# Mutational analysis of a nanobody against a plasmid maintenance system killer protein

The target is the plasmid maintenance system killer protein from Alphaproteobacteria.

Target sequence: MREFQSFDRQGWKRLEILDAAMSLADLAGLPSNRLEALKGDRAGQYSVRINQQWRICFEWAASARGPSHVEIVDYH

Starting nanobody, numbered sequentially along the chain: QVQLQESGGGLVQAGGSLRLSCAASGSISNYPLAGWYRQAPGKQREFVAISFKRTMAYAGSVKGRFTISRDNAKNTVYLQMNSLEPEDTAVYYCNVGTPDADYWGQGTQVTVSA

Predicted starting complex, target first:
Amino acid sequence: MREFQSFDRQGWKRLEILDAAMSLADLAGLPSNRLEALKGDRAGQYSVRINQQWRICFEWAASARGPSHVEIVDYH
Amino acid sequence: QVQLQESGGGLVQAGGSLRLSCAASGSISNYPLAGWYRQAPGKQREFVAISFKRTMAYAGSVKGRFTISRDNAKNTVYLQMNSLEPEDTAVYYCNVGTPDADYWGQGTQVTVSA
């Protein structure tokens, strides 16, 4: 399992996008996020793509103004 | 441009807590990204936590146990570590950065005994 060691330009862009979002709809409106509702052990979570290898996983409660329980995950 | 110095490491028994501090020689408000990384002997440096503006994110292995925070007025980044396990033993490094530059501290040793 490879460790996430630093953010590149794509990672910085994704962090900016996540920080600016006020709802899941804001994230869904940008296809490059590859927003997914997760299943199985992560049901109730969502992810957006950092790059080919890494994603940001999080929860978003109804009417919340931002994500919660945010995790960096290897998604190969 | 900025120098970072970690402190607060030491020896602690499993189940214990430590609070790491990372004091900066200048303003950290100019660095949207702050983070903590760790390196155990014989392993690669691994991500622990970041603070990016209003977002805090964690590695799965520490989520729920560790909390990153920062105090821009004191130019300090913190890592509160609770429920420590022997597997958390490592040298912990803080960093702050922009898209173009990372600045790293020298590290502080954390040792968690069974």

All structures and binding effects described here are computational predictions, not measurements.

## Trial 1

The binder receives three mutations: L to Y at position 33, F to H at 52 and Y to V at 58. Originally, L33 rests on target F7 and W12, F52 covers target W12, L15, E16 and D19, and Y58 forms backbone hydrogen bonds with target V70 and I72.

The variant is predicted to lose much of the starting affinity. It has no reliable bound structure, so the loss cannot be traced to particular contacts.

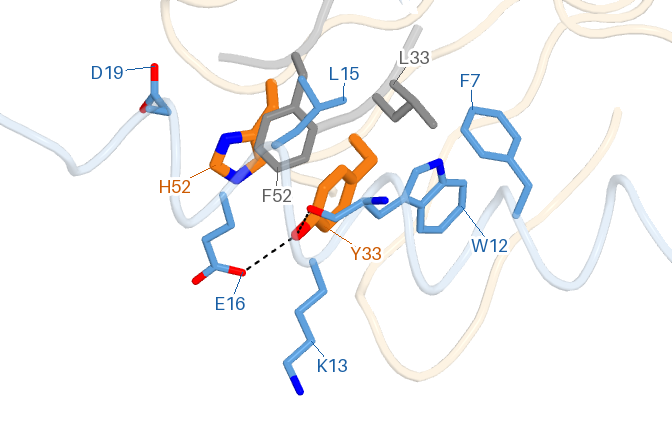
F to H at 52 and L to Y at 33, with old side chains gray, new ones orange, and target residues, including F7, W12 and E16, blue. Each close-up shows one of several predicted models, with close polar atoms joined by dashes; the text counts only contacts that most of the models share.

## Trial 2

The mutations are I to L at position 50, F to L at 52 and D to S at 102. Binder I50 touches target F7 and L15, F52 lies along the target helix from W12 to D19, and D102 makes no lasting contact.

Predicted affinity increases, and this variant becomes the current lead. L50 meets target L15, L52 meets target W12, L15 and E16, and S102 remains unengaged. Binder T55 now packs against and hydrogen-bonds to target D19. A smaller residue at 52 may let CDR2 settle against the helix, although no mutation's contribution is isolated.

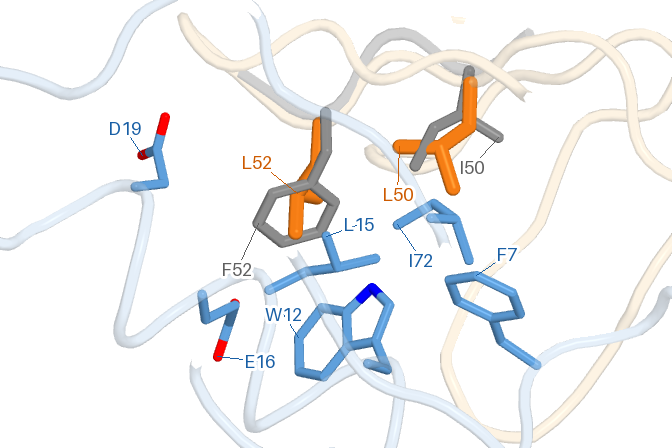
F to L at 52 and I to L at 50, near target F7, W12, L15, E16 and D19.

## Trial 3

This trial changes L to W at position 52, T to V at 55 and Y to W at 58. Binder L52 lies on the target helix, T55 bonds to target D19, and Y58 pairs with the target backbone.

The modelled association is weaker than in the current lead. W52 hydrogen-bonds to target E16 and W58 keeps the backbone pairing, while V55 touches target L18 and D19 without hydrogen bonding. Binder P32 leaves target W12, and binder D100 loses a salt bridge to target R9. These losses may together outweigh the new bond.

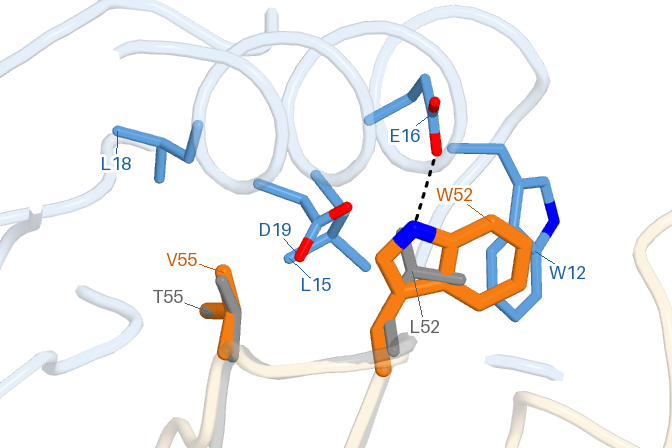
L to W at 52 and T to V at 55, beside target W12, E16, L18 and D19.

## Trial 4

The mutations are P to G at position 32, L to R at 52 and A to I at 59. Binder P32 and L52 share target W12, while A59 grazes target E71 and I72.

The combination is predicted to reduce affinity. The binder shifts, with R52 forming a salt bridge to target E16 and I59 reaching target W54. Neither G32 nor R52 holds target W12, suggesting that the new charge pair does not repay the lost packing.

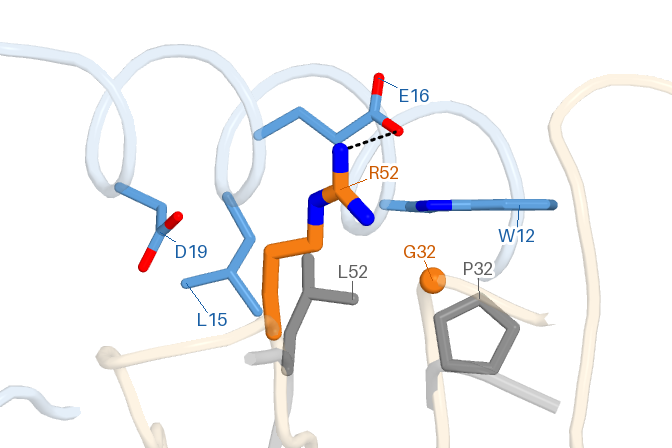
L to R at 52 and P to G at 32, with target W12, L15, E16 and D19.

## Trial 5

A single mutation, L to F at position 50, replaces a binder side chain that sits against target L15.

The interface is expected to become much weaker. F50 contacts target F7 and I72 instead of L15. Since both residues are hydrophobic, the ring's size or shape is the likely problem.

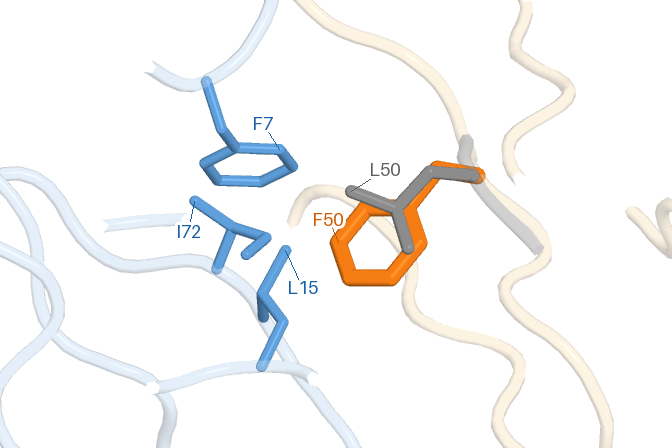
L to F at 50, among target F7, L15 and I72.

## Trial 6

This variant combines P to I at position 32, L to Y at 50 and A to E at 59. The original residues touch target W12, target L15 and, lightly, target E71 and I72, respectively.

It is predicted to lose considerable affinity, and no dependable binding geometry emerges. The result fits poor tolerance of a ring at 50, but the other mutations may contribute.

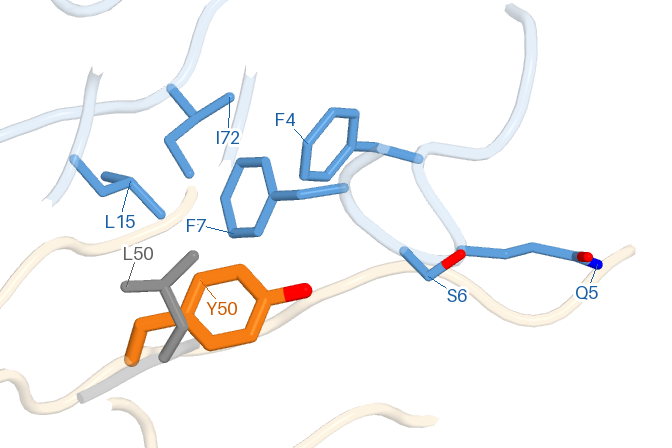
L to Y at 50, near target F4, F7, L15 and I72.

## Trial 7

The mutation G to A at position 97 adds a methyl group in CDR3, where the glycine has no persistent target contact.

Computed affinity rises, making this the current lead. A97 brushes target W12, and binder F47 gains contact with target F7. So light a direct contact suggests a partly indirect benefit, perhaps from alanine restricting the loop's flexibility.

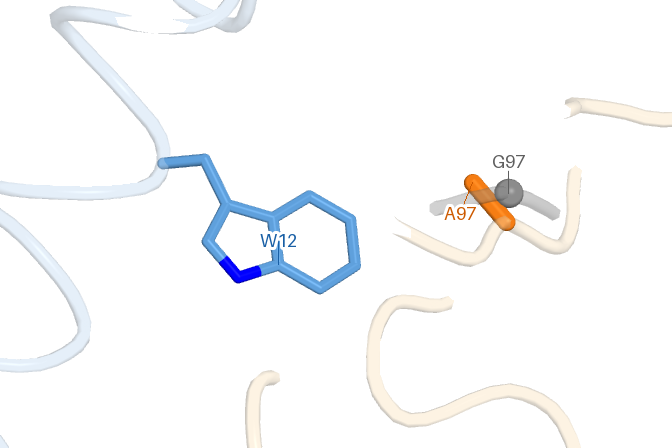
G to A at 97, beside target W12.

## Trial 8

Here the mutation is L to D at position 33, a CDR1 site that leans on target W12.

Modelled binding is far weaker than in the current lead. D33 still touches target W12 and hydrogen-bonds to it, but sits near the likewise negative target E16. Binder P32 loses target W12, and binder L50 loses target F7 and L15. Repulsion and the cost of burying a carboxylate probably disturb this hydrophobic patch.

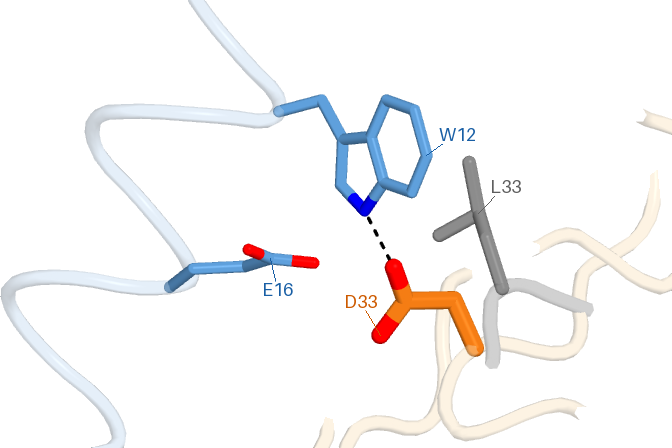
L to D at 33, with target W12 and E16.

## Trial 9

The mutation L to I at position 52 moves the branch point of a side chain touching target W12, L15 and E16.

It is classed as strongly affinity-reducing in the prediction. I52 keeps the same partners, but binder F47 and L50 both lose target F7. The local contacts do not explain the drop; branching next to the backbone may alter how CDR2 sits.

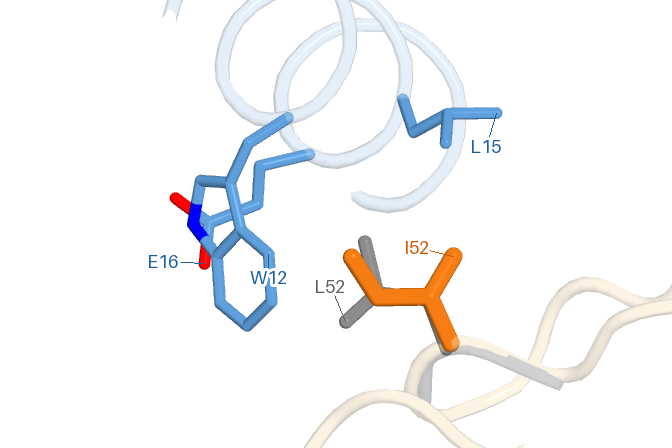
L to I at 52, against target W12, L15 and E16.

## Trial 10

The mutations are L to M at position 33, L to Y at 50 and P to L at 99. Binder L33 and P99 contact target W12, and L50 spans target F7 and L15.

The predicted interface weakens greatly. M33 and L99 retain target W12, L99 adds target R9 and K13, and Y50 hydrogen-bonds to target D8 but leaves F7. Binder R54 loses its bond to the backbone of target R65. A ring at 50 is again a plausible cause, though not separable here.

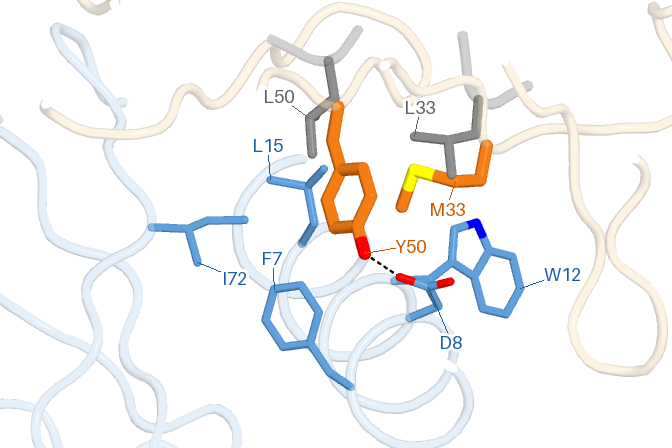
L to Y at 50 and L to M at 33, near target F7, D8, W12 and L15.

## Trial 11

The mutation L to A at position 50 shortens the side chain lying against target F7 and L15.

The variant is predicted to keep roughly the affinity of the current lead, which stays in place. A50 retains only target F7, while binder L33 gains that same residue and binder E46 approaches the like-charged target E3. Position 50 apparently tolerates lost volume better than added bulk, perhaps because neighbours compensate.

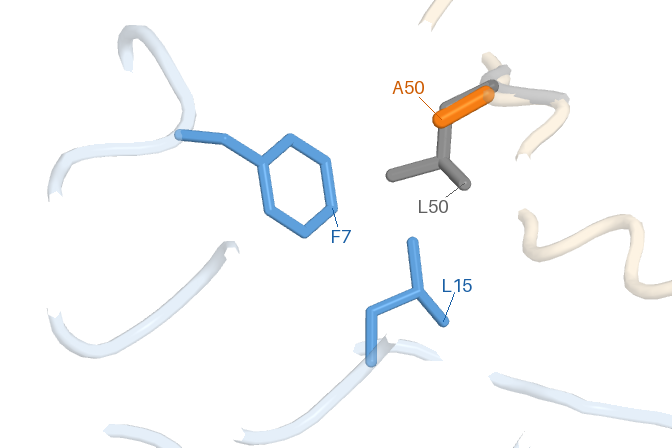
L to A at 50, beside target F7 and L15.

## Trial 12

Three amides enter: L to Q at position 33, L to N at 52 and T to N at 55. Both leucines touch target W12, and the threonine hydrogen-bonds to target D19.

Computed affinity falls sharply, and the binder cannot be placed with confidence. Polar amides probably substitute poorly for leucines on the nonpolar surface around target W12.

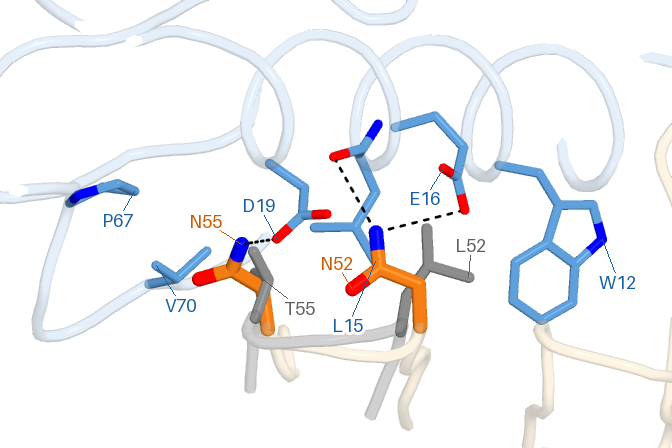
L to N at 52 and T to N at 55, near target W12, L15, D19 and P67.

## Trial 13

The mutations are L to K at position 52, A to N at 57 and Y to F at 58. Binder L52 contacts the target helix, while A57 nestles against target V70 and I72 and Y58 bonds to their backbone.

Binding is expected to be much weaker than in the current lead, and no trustworthy complex results. Phenylalanine can make the same backbone bonds, so the polar replacements are the likelier causes.

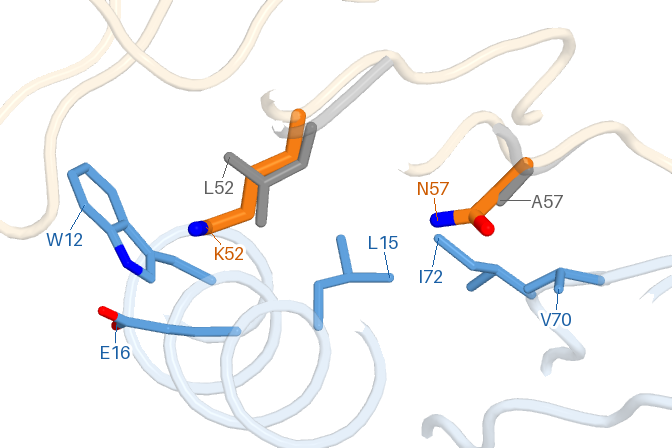
L to K at 52 and A to N at 57, with target W12, E16, V70 and I72.

## Trial 14

This trial alters three binder residues touching target W12: P to I at position 32, L to I at 52 and P to F at 99.

The set is predicted to be strongly affinity-reducing. Of the three, only F99 still holds target W12, and binder F47 loses target F7. Isoleucine at 52 could suffice to explain this, given trial 9.

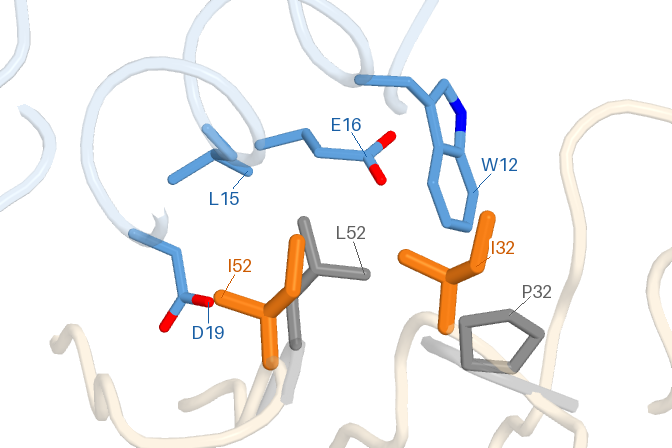
L to I at 52 and P to I at 32, beside target W12, L15, E16 and D19.

## Trial 15

The mutation P to L at position 32 replaces the CDR1 proline resting on target W12.

The modelled interface becomes weaker. L32 reaches target W12 and E16, but binder F47, L50 and L52 lose target F7, L15 and W12, respectively. The longer side chain seems to gain contact at its neighbours' expense.

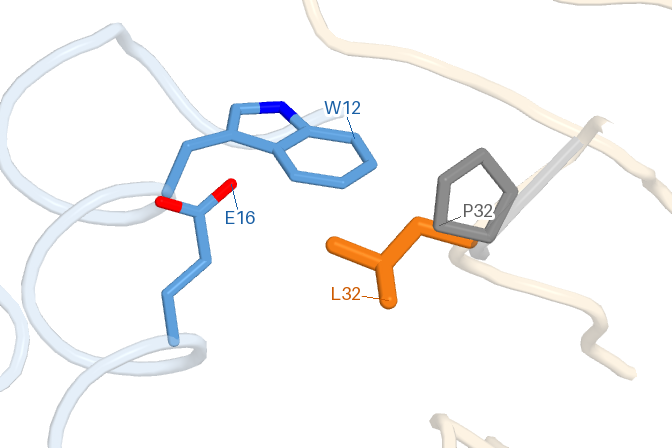
P to L at 32, near target W12 and E16.

## Trial 16

The mutations are L to M at position 52, T to R at 55 and T to Y at 98. Binder L52 lies on the target helix, T55 bonds to target D19, and T98 skims target W12.

The variant is predicted to suffer a large loss of affinity. Crowding by the longer side chains is possible, but without a reliable bound structure the cause remains open.

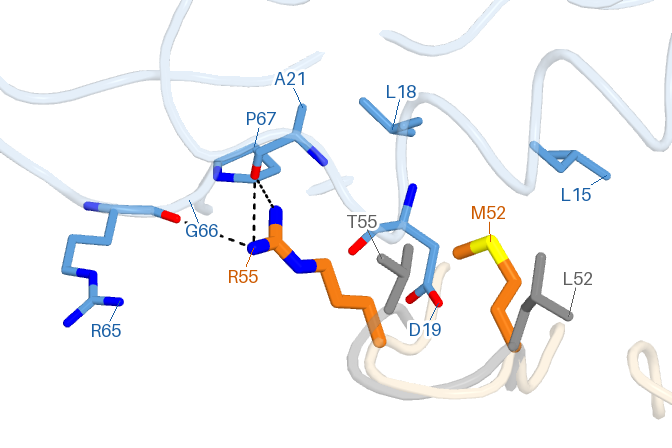
T to R at 55 and L to M at 52, among target L15, L18, D19 and P67.

## Trial 17

The mutations are K to G at position 53, T to I at 55 and A to E at 101. Binder K53 forms a salt bridge with target E16, both K53 and T55 contact target D19, and A101 has no stable partner.

Predicted affinity increases, and the variant becomes the current lead. G53 only grazes target D19, I55 packs against target L18, D19 and P67, and E101 stays unengaged. Binder Y37 gains a hydrogen bond to the backbone of target S6, and binder R45 a salt bridge to target E3, although binder F47 and L50 release target F7. Broader nonpolar packing and the new framework bonds may outweigh the lost contacts, but no single mutation can be credited.

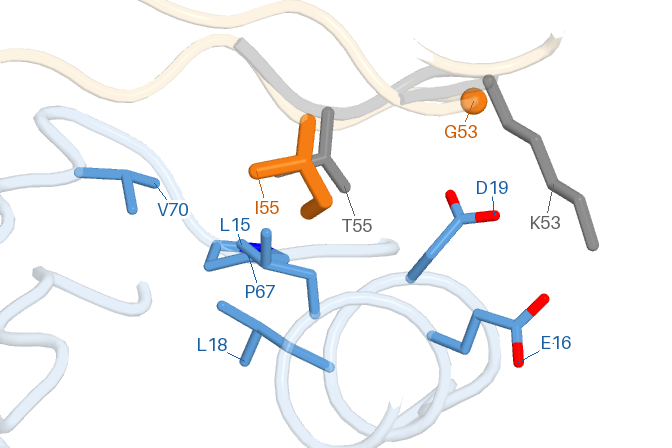
T to I at 55 and K to G at 53, with target E16, L18, D19 and P67.

## What the target asks of a binder

The best design carries the mutations of trials 2, 7 and 17. Its interface is confidently modelled, and its predicted binding is far better than at the start.

Final sequence: QVQLQESGGGLVQAGGSLRLSCAASGSISNYPLAGWYRQAPGKQREFVALSLGRIMAYAGSVKGRFTISRDNAKNTVYLQMNSLEPEDTAVYYCNVATPDESYWGQGTQVTVSA

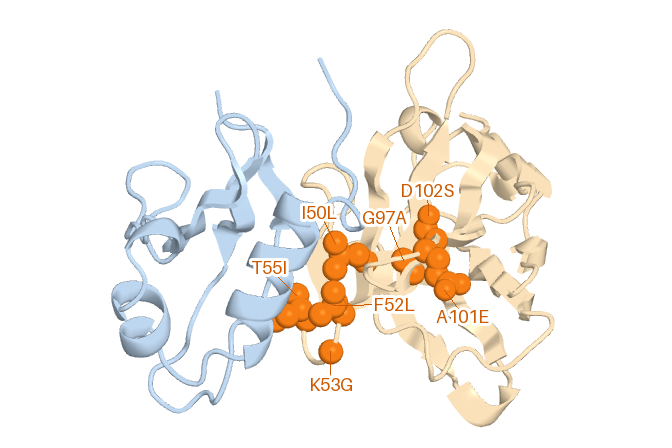
The final complex, with the target pale blue, the binder pale orange and side chains that differ from the start as orange spheres.

The predictions favor compact nonpolar residues around target W12: proline at binder positions 32 and 99, leucine at 33 and 52, and alanine at 97. Position 50 suits an aliphatic residue, with alanine about as good as leucine. Isoleucine at 55 fits against target L18 and P67, at least alongside glycine at 53 and glutamate at 101.

Retained residues complete the modelled interface. Binder R54 forms a salt bridge with target D19, binder A57 and Y58 engage target V70 and I72, and binder F47 covers target F4 and I72. Binder N95 and W104 contact target F7, while binder R45 and K63 pair with target E3 and E71.

The predictions disfavor aromatic rings at 50, aspartate at 33, leucine at 32 and even the conservative isoleucine at 52. Polar or charged residues at 52 also fare poorly, although they appear only in combination with other mutations.